# A minibinder against a DUF2147 domain-containing protein

The starting design is an 88-residue helical minibinder that lies across strands and loops of its target, a DUF2147 domain-containing protein from Acinetobacter.

Target sequence: MKFSFFMLVGFLFTLFITNASADDIVGKWKLINDKTGFYEANVVISKNSDSTFEGKIDEIYHLPNTKNSKDKCTACTGKLNNHSIIGFPLLTQFVVNPKKSDEYINGFIVDPENGKRYKGLIRVATNSRKLTITGYIGTSILGRTQTWIRSKD

Starting design: DAELENLATLSADDLLSVMVTRFANVLQERGGGAAAEELRERFVASFLRILLEYAARGQITPEEVEQYAERYREAIEEELERRRRAAQ

Backbone model:
Amino acid sequence: MKFSFFMLVGFLFTLFITNASADDIVGKWKLINDKTGFYEANVVISKNSDSTFEGKIDEIYHLPNTKNSKDKCTACTGKLNNHSIIGFPLLTQFVVNPKKSDEYINGFIVDPENGKRYKGLIRVATNSRKLTITGYIGTSILGRTQTWIRSKD
Amino acid sequence: DAELENLATLSADDLLSVMVTRFANVLQERGGGAAAEELRERFVASFLRILLEYAARGQITPEEVEQYAERYREAIEEELERRRRAAQ
């Protein structure tokens, strides 16, 4: 009789618990504008060689009967002045929180509508299907939050 | 309806999450108070209207409409409590 049968079963269950959570936010996301309530863009999040994360606008959607957004960030300054909205670095410099693997911290969000830069916090849901993206103004404890939904390839 | 077509790519679960965030943001901007219950009922009614369209398109069953509406009310309360704790 083989003595290790129960260890083999237990071993299989532990394999299902292991997640590769370090890059959970990488991929394509549906940006839902929290002011309009509409799905307005796709954003692609990628990991840089220095282990920071960035998010770039990949595609924008125009709503019927509304004035379209600009094709460029005319309100931005510096390197982002007149930057195309497609490819715009919406999220930059995020790193994994060493204390909370579902959080990404120390990053920035730039709003291409007004050119303003916000400190950011990203949380990824345990099923990796949803992000909460929070931007902070000044020293405010209360941020502004959006929920993004993972897009299929 | 162009608004419903824009959102129809979301599942009912994803729509619920998005609308919870939006309600909580609007309430946070207004500061709550006496109008908070009226605002909640307007958002629940708006969510229910969209769910009825999902049911008409076969994305969910008519029986699921009430279940989602109750889940939305519960999710709102959970999010507001989460934000209250985070502000402490």

Binder helix 1 rests against the target loops bearing F38, Y39, L63 and P64. Helix 2 follows the target strand from I149 back to R144 and also reaches the target's D34–G37 loop. All structures and binding effects here are computed predictions, not measurements. Each mutant is built on and compared with the reference, the best design up to that point.

## Helix 2 and the loop before it

S17A+T21S is predicted to leave the binder's hold looser than that of the starting design. In the reference, S17 hydrogen-bonds to target K130, while T21 hydrogen-bonds to target T147 and lies against T145 and Q146. The mutant has no reliable placement, so the loss of either the serine hydroxyl or the threonine methyl could be responsible.

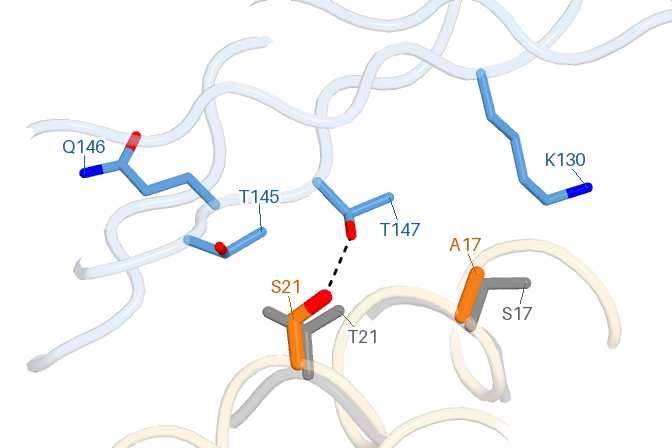
T21S and S17A beside target K130, T145, Q146 and T147, with old side chains gray, new ones orange and target residues blue. Throughout, dashed lines are the polar contacts of just the one model drawn; the discussion ignores those that don't recur across predictions.

With L10W+V18E, the model suggests, the binder may well bind less avidly. Both original side chains touch target I149, and V18 also meets target I32. The mutant sits differently: W10 contacts target R129, K130 and I149, and E18 forms a salt bridge with K130. A charge probably suits the isoleucine patch poorly, though tryptophan's bulk could also drive the shift.

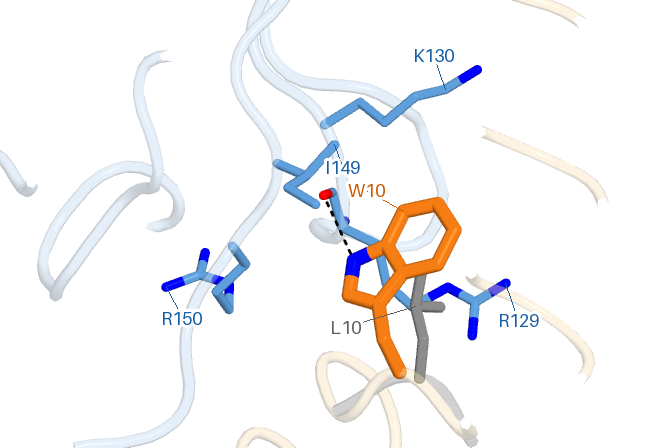
L10W near target R129, K130, I149 and R150, with the old binder laid onto the new pose.

The predicted grip of N25K+E29R loosens sharply. Binder N25 hydrogen-bonds to target D34 and the T145 backbone, and binder E29 pairs with target R144. The model cannot place the mutant with confidence, plausibly because long, positive side chains disrupt those bonds and repel R144.

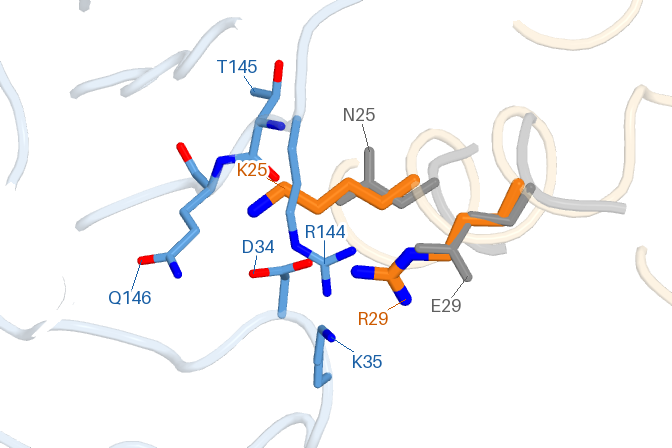
N25K+E29R laid onto the earlier pose, near target D34, R144 and T145.

## Helix 1 and the body of the binder

Given E3D+L10W, the model expects greatly diminished binding. E3 rests on target F38 and L10 on target I149 in the reference, whereas the mutant finds no convincing pose. Aspartate shortens the reach and tryptophan demands more room, but their effects are not separated here.

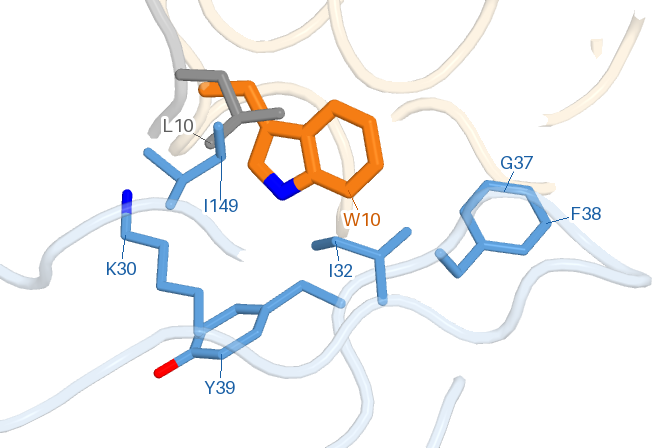
L10W among target K30, I32, F38, Y39 and I149.

L7Q+T9S makes for a worse predicted binder. Q7 settles against target F38, which L7 only grazes. S9 keeps its backbone hydrogen bond to target K30 and touches target Y39, but lacks threonine's side-chain bond to K30. The added packing apparently does not offset what the pair gives up.

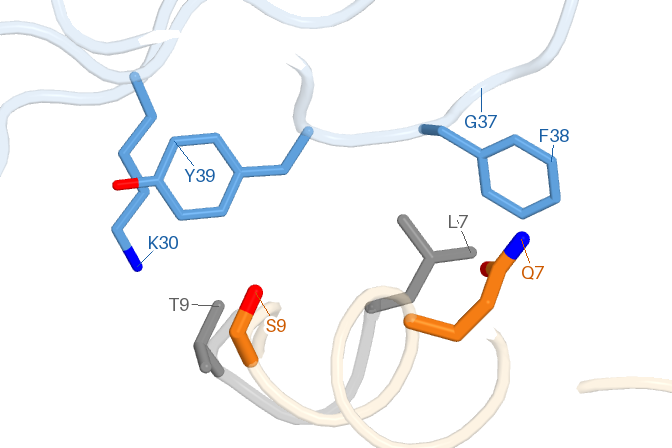
T9S and L7Q beside target K30, G37, F38 and Y39.

F43W+E63A leaves the modelled hold tighter, and the mutant becomes the reference. These positions, in binder helices 3 and 4, make no lasting target contact before or after. Binder V18 gains packing against target T147, which may reflect an indirect adjustment of helix 2.

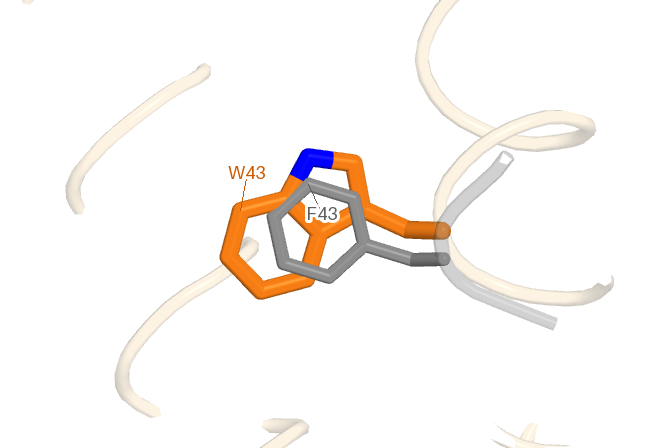
F43W, with no target residue close enough to draw.

With L7R+L16I, the binder is predicted to bind more avidly, and both edits are kept. L7, which in this reference lies against target F38, gives way to an arginine that only brushes it. Position 16 in helix 2 stays off the target, so the contacts do not explain the gain.

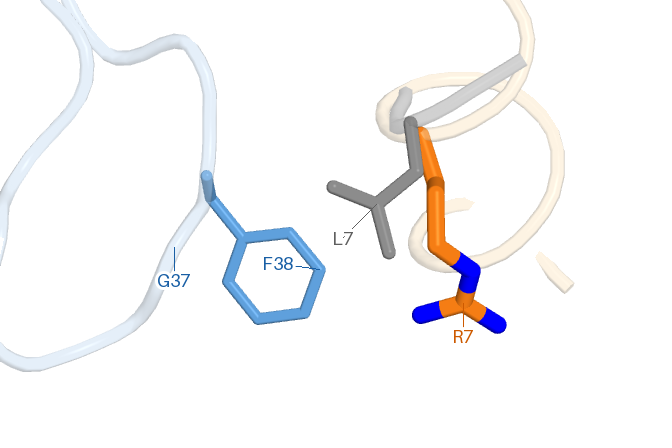
L7R beside target G37 and F38.

## The contact face of helix 2

The computed grip of V18A+E29Q loosens greatly. Binder V18 covers target I32 and T147, and binder E29 forms the salt bridge to target R144. Alanine offers less nonpolar surface and glutamine has no charge, either of which could explain why no dependable pose emerges.

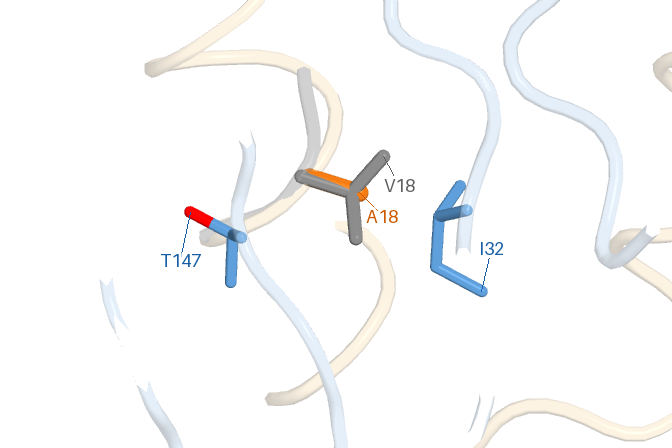
V18A laid onto the earlier pose, beside target I32 and T147.

Given D14M+R22Q, expected binding is much diminished, and the mutant's placement is uncertain. In the reference, D14 forms salt bridges with target R129 and K130 and touches I149. Binder R22 lies along the target's D34–G37 loop, hydrogen-bonding to the D34 and K35 backbone. Methionine cannot pair charges, and glutamine probably lacks arginine's reach.

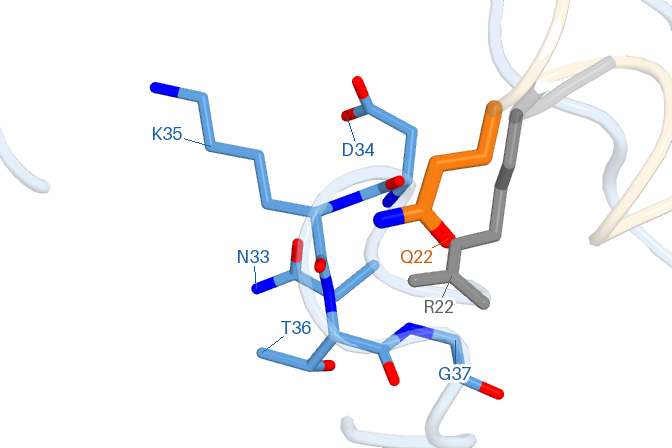
R22Q laid onto the earlier pose, along target N33 to G37.

## Helix 1 and the start of helix 2

A2P+A35G makes for a better binder in the prediction and is carried forward. P2 touches target P64 as alanine does, while binder loop position 35 stays clear of the target. Binder Q28 gains packing against target L142. Proline may steady the start of helix 1, or glycine may ease the loop, but neither is tested alone.

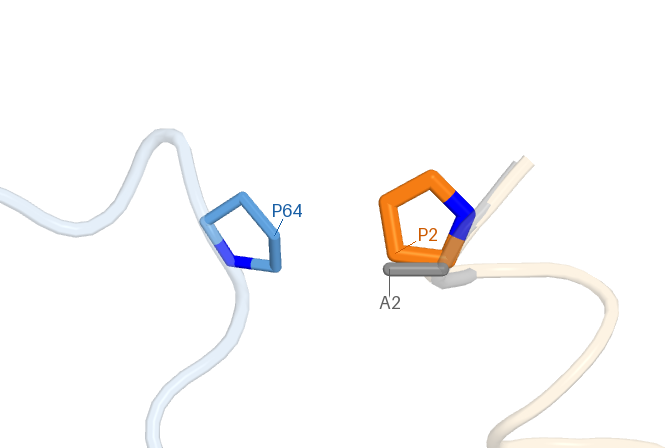
A2P beside target P64.

R7L+S17A leaves the predicted hold looser. Leucine restores packing against target F38, and A17 still touches target K130 but cannot hydrogen-bond through its side chain. Elsewhere, binder V18 and R22 lose packing with target T147 and T36 respectively, and binder Q28 loses a bond to the target's L142 backbone. The cost seems spread along helix 2.

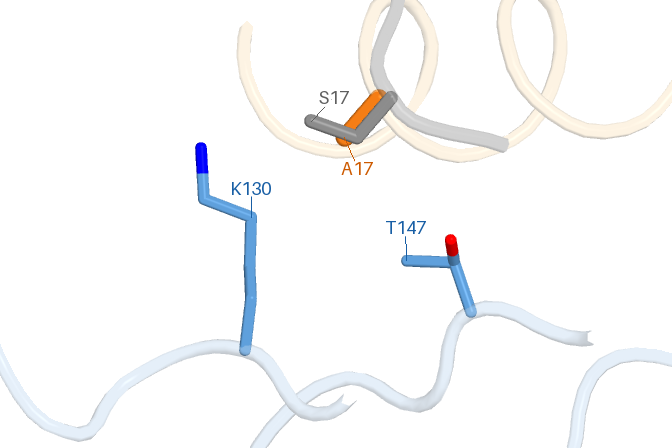
S17A beside target K130 and T147.

With L15Q+E53A, the model suggests more avid binding, and this mutant becomes the reference. Neither position, in helices 2 and 3, engages the target steadily in either form. Binder R7 gains a hydrogen bond to the target's T36 backbone and binder L10 gains contact with target I149, so the benefit is probably indirect.

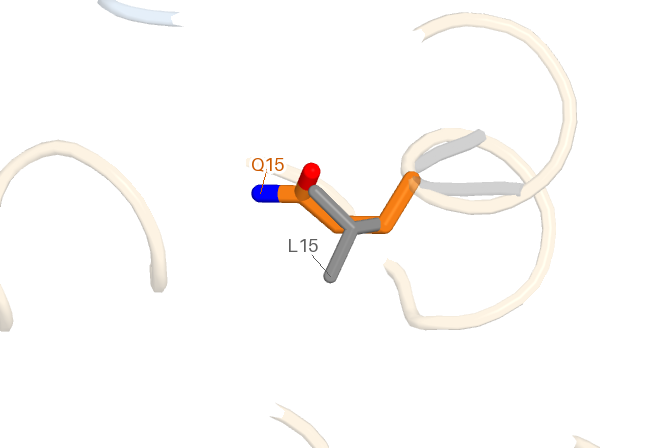
L15Q, with no target residue near enough to show.

The modelled grip of T9S+D13S neither tightens nor loosens appreciably, so the reference stands. S9 only skims target K30 and Y39, without T9's backbone bond to K30, and position 13 grazes target K130 either way. Binder L10 also loses target I149, suggesting some tolerance at this edge.

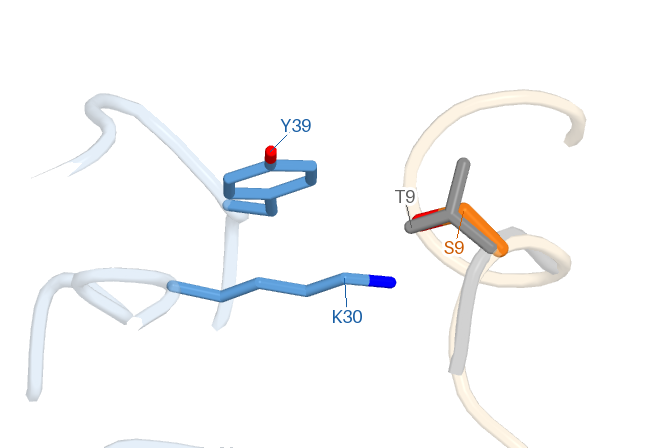
T9S beside target K30 and Y39.

Given E3D+S17A, the model expects diminished binding. D3 still lies against target F38 and A17 against target K130, but the hydrogen bond to K130 is gone. That loss or the shorter reach of aspartate may account for the decline.

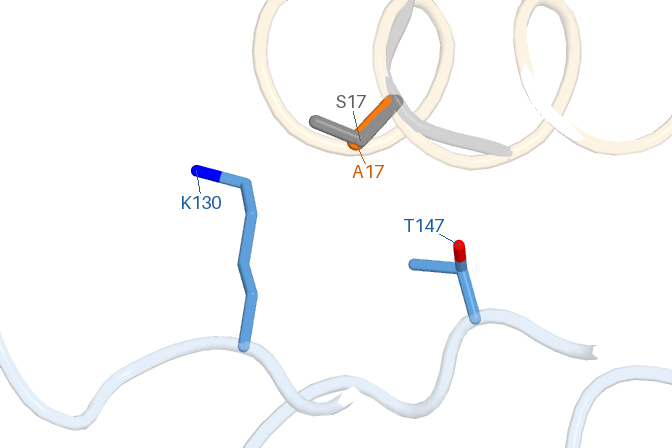
S17A with target K130 and T147.

T9S+S17A makes for an essentially unchanged predicted binder and is not adopted. The hydrogen bonds to target K30 and K130 disappear, as does the packing of binder L10 on target I149 and binder V18 on target T147. The S17 hydroxyl thus appears dispensable here, which cautions against blaming it alone for the earlier declines.

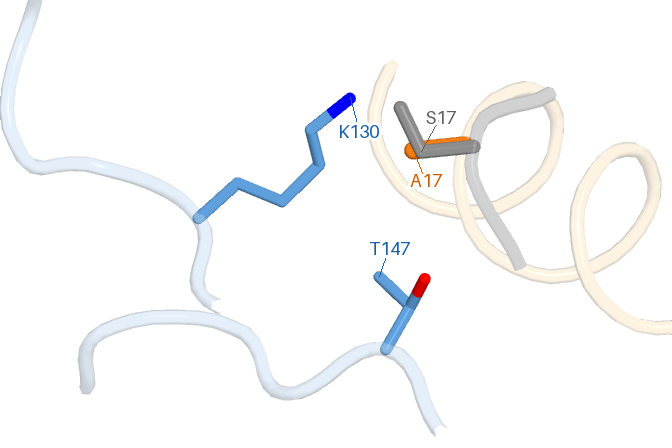
S17A next to target K130 and T147.

N6R+L10F leaves the computed hold looser. In the reference, N6 nestles among target F38, Y39 and L63 and hydrogen-bonds to the Y39 backbone, while binder L10 covers target I32 and I149. The mutant takes another pose in which neither new residue keeps a target contact, perhaps because the larger side chains do not fit.

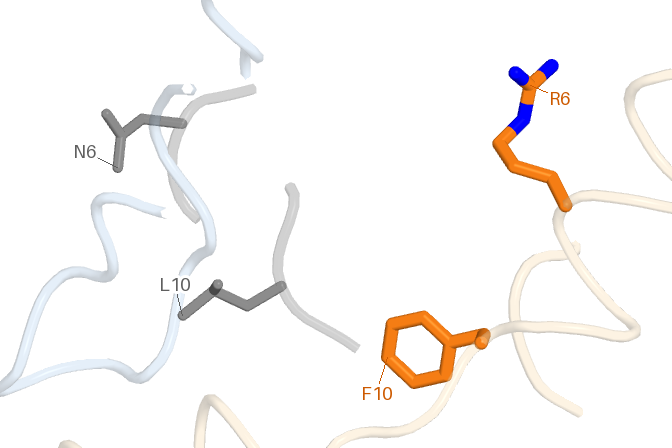
N6R+L10F, with the old binder laid onto the new pose and no target residue close enough to draw.

## Helix 2 against the target's strand and loop

With T21V+N25L, the binder is predicted to bind far less avidly. T21 hydrogen-bonds to target T147, and N25 to the target's T145 backbone. The replacements are similar in size but nonpolar, and no trustworthy pose results, suggesting that this strand needs hydrogen-bonding partners as well as a matching shape.

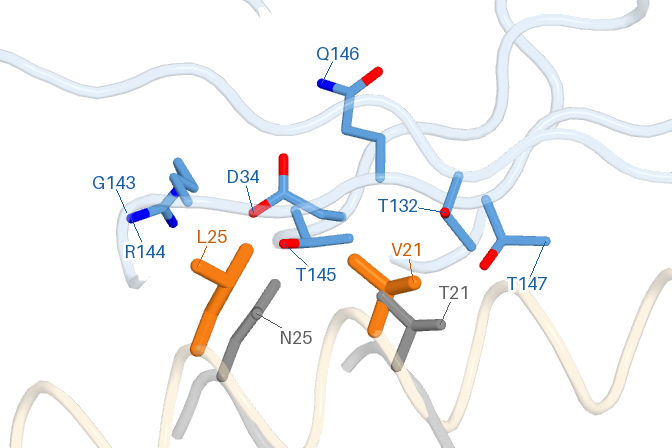
N25L and T21V laid onto the earlier pose, near target D34, T145, Q146 and T147.

The predicted grip of D14V+R22I loosens drastically, with no assured placement. In this reference D14 simply rests on target I149, while binder R22 still bonds to the target's D34 and K35 backbone. Isoleucine cannot replace those bonds, and both β-branched replacements may also weaken the helix.

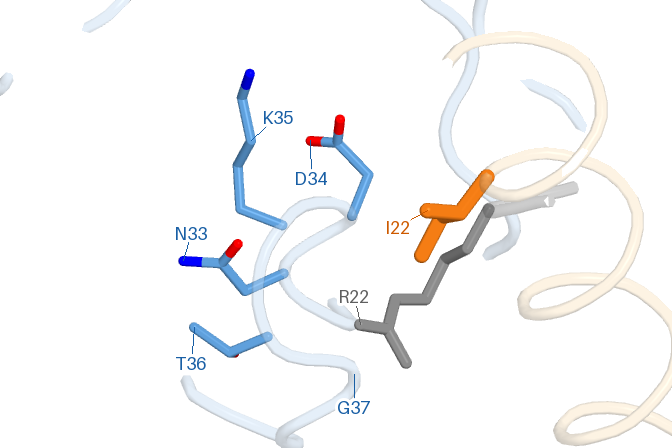
R22I laid onto the earlier pose, along target N33 to G37.

## The whole interface

The best design carries A2P+L7R+L15Q+L16I+A35G+F43W+E53A+E63A. It is predicted to bind far better than the start, with a confidently modelled interface.

Final design: DPELENRATLSADDQISVMVTRFANVLQERGGGAGAEELRERWVASFLRILLAYAARGQITPAEVEQYAERYREAIEEELERRRRAAQ

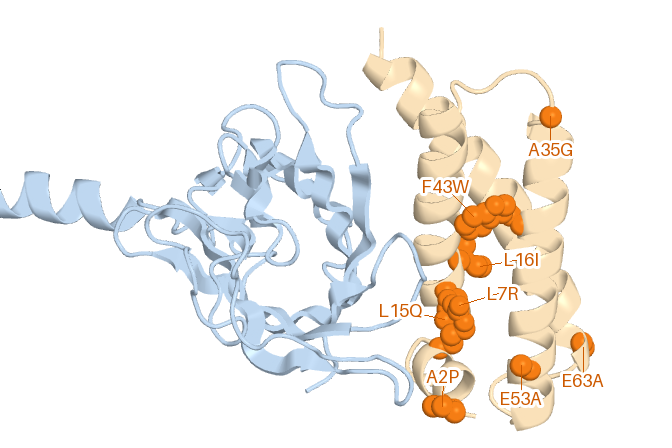
The final complex, with the target pale blue, the binder pale orange and side chains that differ from the start as orange spheres.

The predictions favor preserving the contact face of helix 2: small hydrogen-bonding residues at binder T21 and N25 for the target strand, a long donor at R22 for the target's loop backbone, and an acid at E29 opposite target R144. They also favor moderate aliphatic side chains at binder L10 and V18 over target I32, with D14 beside target I149 and a compact amide at N6 against target Y39. Because edits come in pairs, these individual roles are inferences.

Binder positions 9, 13 and 17 tolerate small replacements in some pairings, and most retained edits lie off the interface, so the binder's body is worth varying. The predictions disfavor pairs that add bulk at binder positions 6 and 10, shrink or charge V18, remove the charges of D14, R22 or E29, or make T21 and N25 nonpolar.